# Minibinder changes against a bacterial HEAT repeat protein

The target is a bacterial HEAT repeat domain-containing protein.

Target sequence: MRGREFKRYVRELLNTSDTDTIMNELREIPARRIVNTLFPLLPDTDPNIKWKAVTLMGVFVTRLAEDSMENARVIVRRLMWNLNDESGGIGWGCPEAMGEILYCHHGLAEEYSRILISYIRKDGNYQETELLQRGLLWGIGRLAQARPEYVRDSAPLILPYLESRDPGVRGLALWALNMLDTDDTGDIPERLKTDASEIRIYMNHRLVDFRIKDLAQGTYRDS

Starting binder sequence: SEEEILEDMEFLEKTFKSNSKEAKTIFKQGRKAGESPETVAEVIEDIFANFIDNLEELLKMIENL

Computed backbone of the complex, before any changes:
Amino acid sequence: MRGREFKRYVRELLNTSDTDTIMNELREIPARRIVNTLFPLLPDTDPNIKWKAVTLMGVFVTRLAEDSMENARVIVRRLMWNLNDESGGIGWGCPEAMGEILYCHHGLAEEYSRILISYIRKDGNYQETELLQRGLLWGIGRLAQARPEYVRDSAPLILPYLESRDPGVRGLALWALNMLDTDDTGDIPERLKTDASEIRIYMNHRLVDFRIKDLAQGTYRDS
Amino acid sequence: SEEEILEDMEFLEKTFKSNSKEAKTIFKQGRKAGESPETVAEVIEDIFANFIDNLEELLKMIENL
């Protein structure tokens, strides 16, 4: 299948099919070709396309690593360096994809978890853009679901994001704290317990609606 | 068909423009991070990998006219 036809085919699969069907349809295609076709879909404005692309990055980068760990590292570096660029939206979706990859692959999580966390540290590779902060908080919370040992000590770094003016950042910070397996959450600011702002969070392969006050109750650790 | 080849050339042009924009970002950010030129070049090669494969396929289509 030629590149123009393949790009169209992949986007249509994401538009019309669930993740398991897409994985089955693409099972014989080289992981490198799929991953490089997914990159421009990470910043897609259709959230169903974006989040399927994020999920599939985790799957196919893991398959790439099984053939060549170095080729998987190349993809993670590409994500890292794109997310550091504040112009043009090229880095949008990269933090989410990085988090999903580290969720899926233990070896990559061991190598890159500290770097992912460094993007929320004021003394690290701090990202100022709220859209990237949302993606980073999601990625950290996602990683916590599989590998809490790599993110357990991040709660103090997440707490300042509860003060963000952006309801997406506040809500994802609460959600990420709930995903951590730790008592280090400290006191949740009282105002969040009455914050009716709504947010959508990608969980269990679907977008789930929350109010921030419901996230402040911590009801999501077991679901 | 010659029409399909011309359409694939337009696709390659768009792909090259997008890949070049990203490669500039990767060069700047990889060098800022203190990475070796070889490591940065490896990522840039990955960015263009599908473009190179598609160009090679297009050349074969032209040869088979």

All structures and binding effects here are computed rather than measured, and may be mistaken.

1. The first candidate changes the binder's first helix with Phe11Gly and Glu22Ala. Phe11 rests against target Gly3, Arg4 and Lys7, while Glu22 forms a salt bridge with target Arg78, hydrogen-bonds to Asn82 and touches Ile90. Predicted affinity decreases sharply, so the starting sequence remains the working design. No reliable complex emerges, plausibly because two separate anchors disappear together.

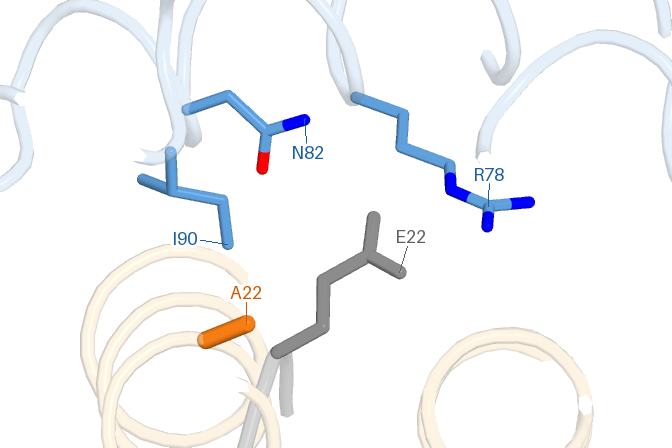
Glu22Ala beside target Arg78, Asn82 and Ile90, with the old side chain gray, the new one orange and target residues blue. In every panel, a dashed line is a polar contact in that particular model; the discussion ignores those that don't recur across predictions.

2. Asp46Asn and Met61Glu lie in the second helix. Asp46 contacts target Asn36 and Val74 and pairs with Arg78; Met61 lies against target Arg2. This candidate scores above the starting sequence and becomes the working design. Asn46 trades its salt bridge for a hydrogen bond to Arg78, while Glu61 gains a salt bridge with Arg2. The new charge pair may explain the gain, though neither change is tested alone.

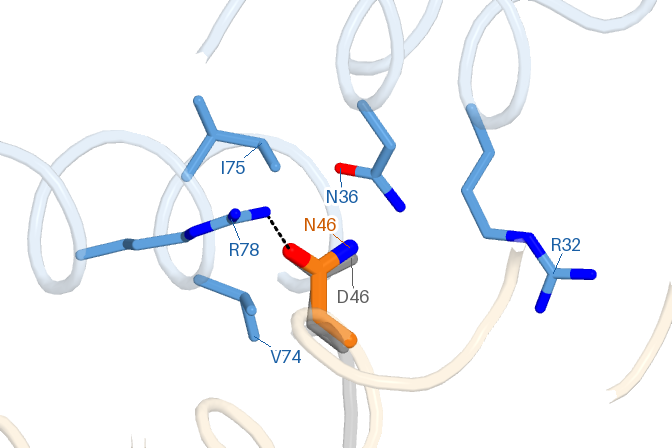
Asp46Asn with target Arg32, Asn36, Val74, Ile75 and Arg78.

3. Glu42Phe replaces an acid near target Glu70, and Val43Met lengthens a side chain that meets target Arg78 and Trp81. Predicted affinity decreases, and both are dropped. Phe42 reaches Glu70 and Val74, and Met43 adds Val74 and Arg77, but binder Val40 loses Trp81. The added bulk may keep the second helix from settling closely.

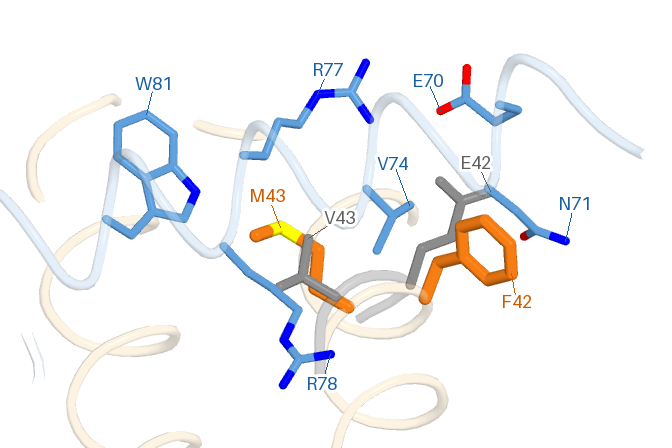
Val43Met and Glu42Phe near target Glu70, Val74, Arg77, Arg78 and Trp81.

4. Phe11Ala removes the ring covering target Gly3, Arg4 and Lys7, while Ile26Pro alters a first-helix contact with target Arg78 and Trp81. The pair scores below the working design and is set aside. Ala11 retains only Arg4, Pro26 only Trp81, and binder Glu22 loses target Asn82. Reduced packing is a likely cause, and proline may also distort the helix.

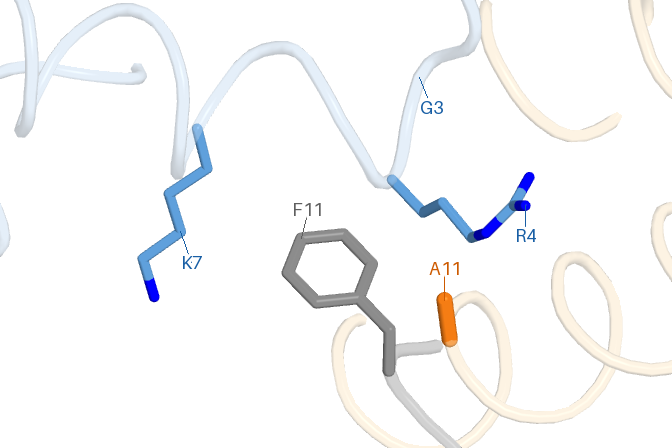
Phe11Ala facing target Gly3, Arg4 and Lys7.

5. Ile26Tyr is combined with Glu35Ala, in the loop between the binder's helices. Both original residues touch target Trp81, and Ile26 also meets Arg78. A large decrease in predicted affinity rules the pair out. The binder has no dependable placement, so the cause is uncertain: tyrosine may crowd the site, or alanine may leave Trp81 less covered.

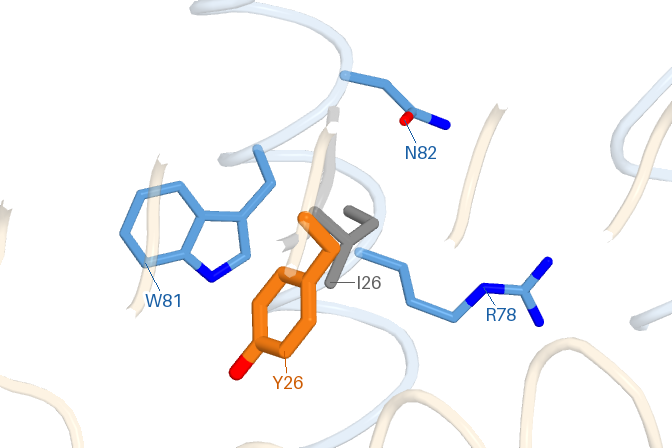
Ile26Tyr with target Arg78, Trp81 and Asn82.

6. Glu35Lys reverses the loop's charge beside target Trp81. Asn46Leu replaces a residue that hydrogen-bonds to target Asn36 and Arg78 and touches Val74. The candidate scores far below the working design, which stands. Its binding position is unresolved, but leucine's side chain cannot hydrogen-bond, and lysine brings positive charge toward an arginine-rich surface.

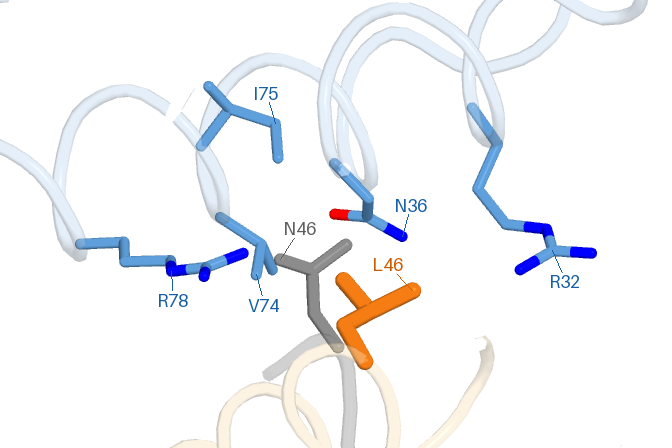
Asn46Leu among target Arg32, Asn36, Val74, Ile75 and Arg78.

7. Lys21Gln alters a first-helix residue with no stable target contact, and Val43Tyr places a ring where valine meets target Arg78 and Trp81. Predicted affinity decreases greatly, and neither is kept. Gln21 grazes target Ser87 and Ile90. Tyr43 hydrogen-bonds to target Arg77 but leaves Arg78, while binder Gln29, Thr39 and Val40 each lose a contact. As with methionine, a larger residue at 43 seems to displace its neighbors.

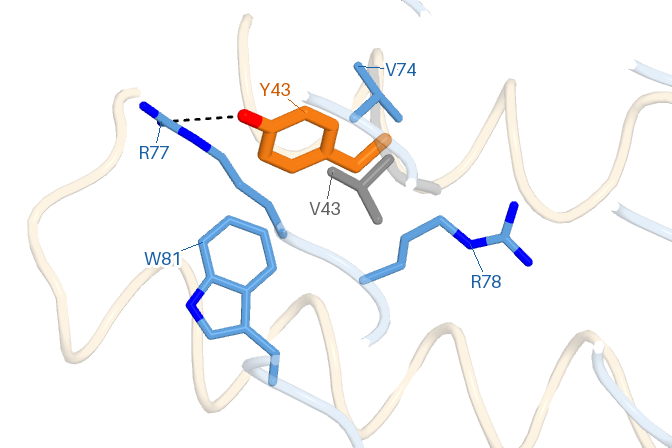
Val43Tyr with target Val74, Arg77, Arg78 and Trp81.

8. Asn46Asp restores the original acid at the contact with target Asn36, Val74 and Arg78. Asn50Ile replaces a second-helix residue that hydrogen-bonds to target Thr37 and the Arg33 backbone. The result scores well below the working design and is discarded. Asp46 forms salt bridges with target Arg32 and Arg78, but Ile50 merely rests on Arg33 and Asn36. Losing the Asn50 hydrogen bonds may contribute, as may the return to aspartate.

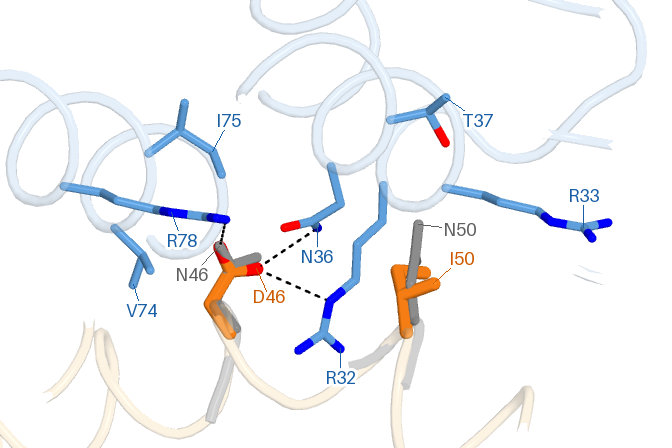
Asn46Asp and Asn50Ile near target Arg32, Arg33, Asn36, Thr37 and Arg78.

9. Thr25Val removes a hydroxyl from a first-helix residue touching target Asp85, and Glu42Ala removes the acid near target Glu70. Predicted affinity increases, and both enter the working design. Val25 contacts target Asp85 and Ile90, while Ala42 only brushes Val74. Better nonpolar packing may help, as may relieving repulsion from Glu70 without the bulk of phenylalanine.

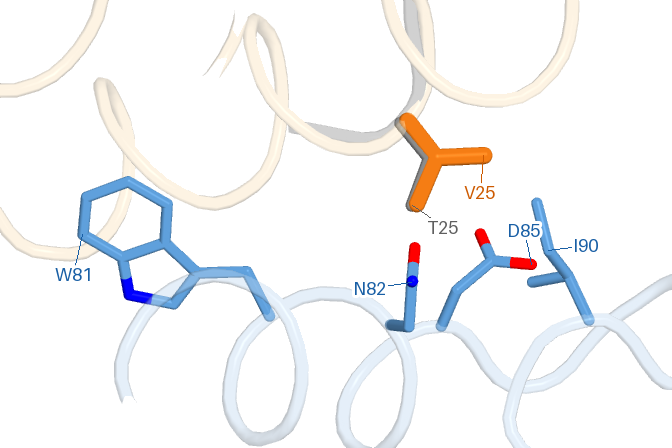
Thr25Val with target Trp81, Asn82, Asp85 and Ile90.

10. Glu22Lys reverses the charge that pairs with target Arg78 beside Asn82 and Ile90. Asn50Ile again replaces the hydrogen-bonding partner of target Arg33 and Thr37. This pair scores far below the working design and is rejected. No credible bound arrangement is found. Lysine would be expected to repel Arg78, compounding the loss of polar contacts at binder position 50.

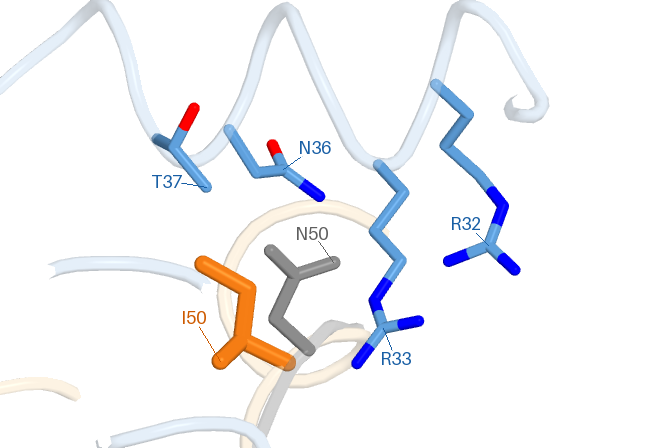
Asn50Ile with target Arg32, Arg33, Asn36 and Thr37.

11. In the second helix, Ile47Val shortens a side chain lying against target Arg78, and Asn54Asp adds charge to one that skims target Gly3 and Arg33. With an increase in predicted affinity, this candidate becomes the working design. Both positions keep the same contacts, which therefore do not explain the gain. Longer-range attraction between Asp54 and the target's arginines is one possibility.

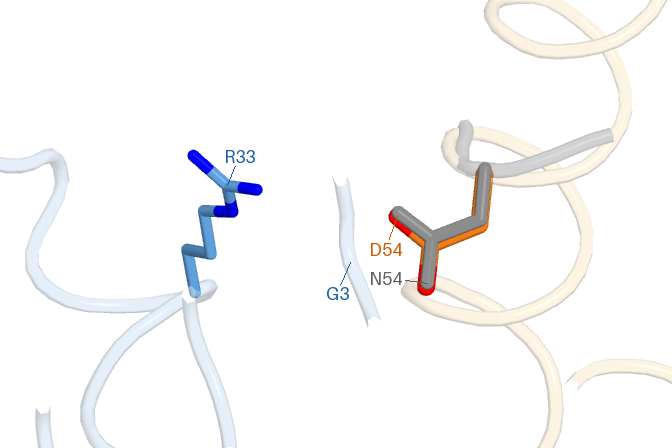
Asn54Asp near target Gly3 and Arg33.

12. Phe11Ile puts a branched side chain in place of the ring on target Gly3, Arg4 and Lys7. Asp54Gly removes a light contact with target Gly3 and Arg33. The candidate scores below the working design and goes no further. Ile11 reaches only Arg4, Gly54 makes no lasting contact, and binder Asn46 loses its backbone hydrogen bond with target Asn36. Isoleucine apparently cannot match the ring's coverage, and glycine may loosen the helix.

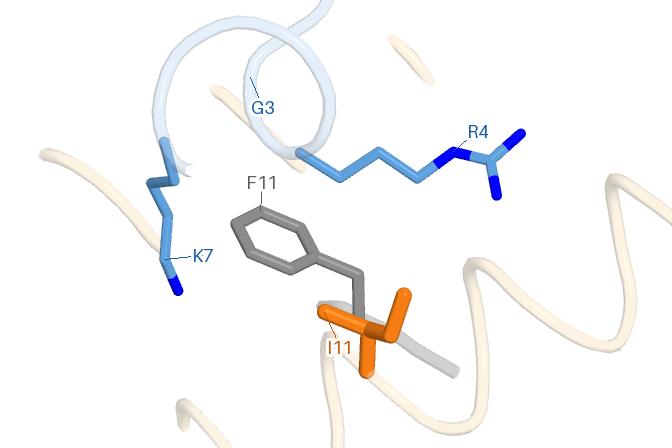
Phe11Ile facing target Gly3, Arg4 and Lys7.

13. Glu22Asp shortens the acid that engages target Arg78, Asn82 and Ile90, and Val47Ser makes another Arg78 contact polar. Predicted affinity decreases steeply, leaving the working design unchanged. Asp22 only grazes Ile90, Ser47 scarcely reaches Arg78, and binder Ile26 also loses Arg78. Negative charge alone seems insufficient at 22 without glutamate's reach.

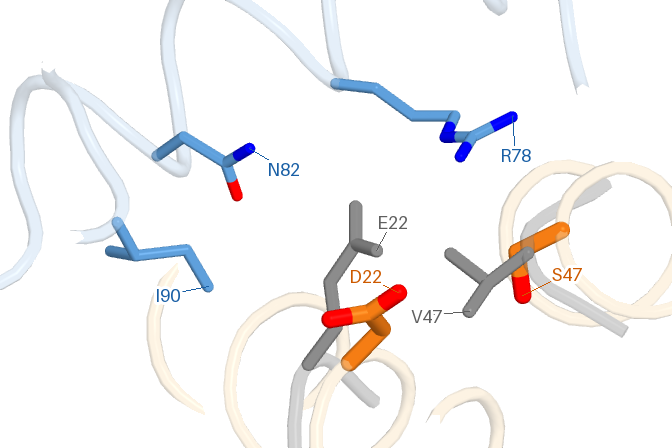
Glu22Asp and Val47Ser with target Arg78, Asn82 and Ile90.

14. In the first helix, Asp8Glu lengthens an acid paired with target Arg2 and Arg4, and Ile26Lys adds charge against target Arg78 and Trp81. Together they score far below the working design and are not retained. Glu8 hydrogen-bonds to the target backbone but forms neither salt bridge. Lys26 hydrogen-bonds to target Asn82, while binder Glu22 loses Asn82 and Ile90. The new bonds probably cannot offset these losses and a positive charge beside Arg78.

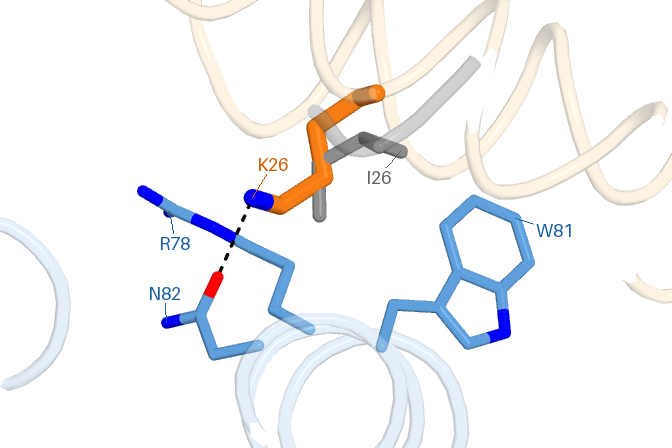
Ile26Lys with target Arg78, Trp81 and Asn82.

15. Glu7Val replaces a first-helix salt bridge partner of target Arg4, and Glu22Pro replaces the residue engaging target Arg78, Asn82 and Ile90. The decrease in predicted affinity is large, and the working design stays. Val7 still touches Arg4 and Pro22 touches Ile90, but both salt bridges and the Asn82 hydrogen bond are gone. Nonpolar contact appears a poor substitute here, and proline may strain the helix.

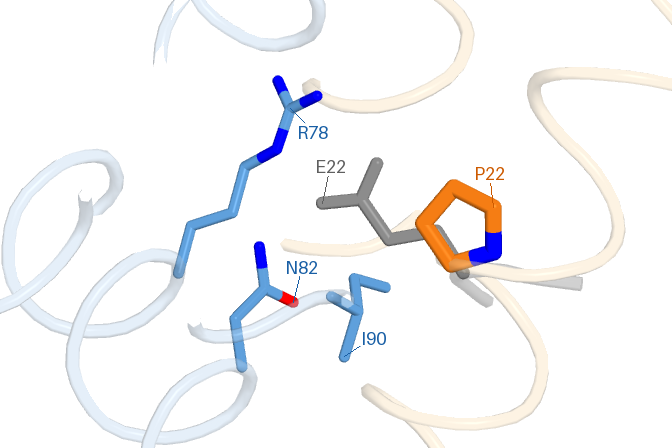
Glu22Pro with target Arg78, Asn82 and Ile90.

The best design is candidate 11, which carries Thr25Val, Glu42Ala, Asp46Asn, Ile47Val, Asn54Asp and Met61Glu. Its predicted affinity is far above that of the starting sequence, and its interface is modelled with confidence.

Final binder sequence: SEEEILEDMEFLEKTFKSNSKEAKVIFKQGRKAGESPETVAAVIENVFANFIDDLEELLKEIENL

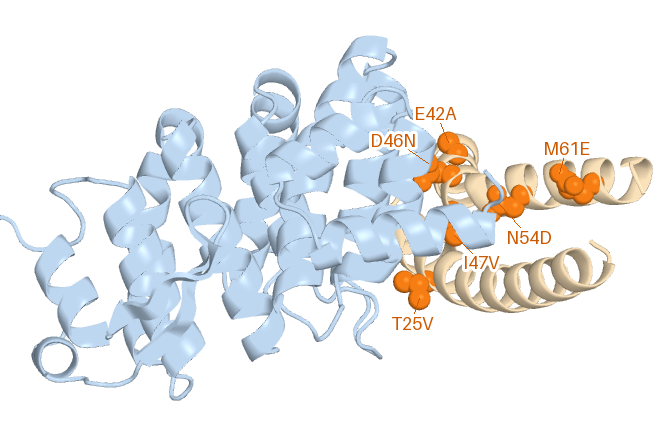
The final complex, with the target pale blue, the binder pale orange and side chains that differ from the start as orange spheres.

Because changes come in pairs, preferences at single positions remain inferences. The predictions favor acids facing the target's arginines: binder Glu4, Glu7 and Asp8 at Arg2 and Arg4, Asp53 at Arg32, and especially Glu22 at Arg78, with Asp54 and Glu61 nearby. They favor an aromatic Phe11 over target Gly3, Arg4 and Lys7, and hydrogen-bonding asparagines at 46 and 50 for target Arg33, Asn36, Thr37 and Arg78. Around target Arg78, Trp81 and Asp85, compact nonpolar residues do best: binder Val25, Ile26, Val40, Val43 and Val47, with a small, neutral Ala42 near target Val74. The predictions disfavor added bulk at binder positions 26, 42 and 43, lysine at 22, 26 or 35, altered acid length at 8 or 22, and proline or glycine at helical contact positions.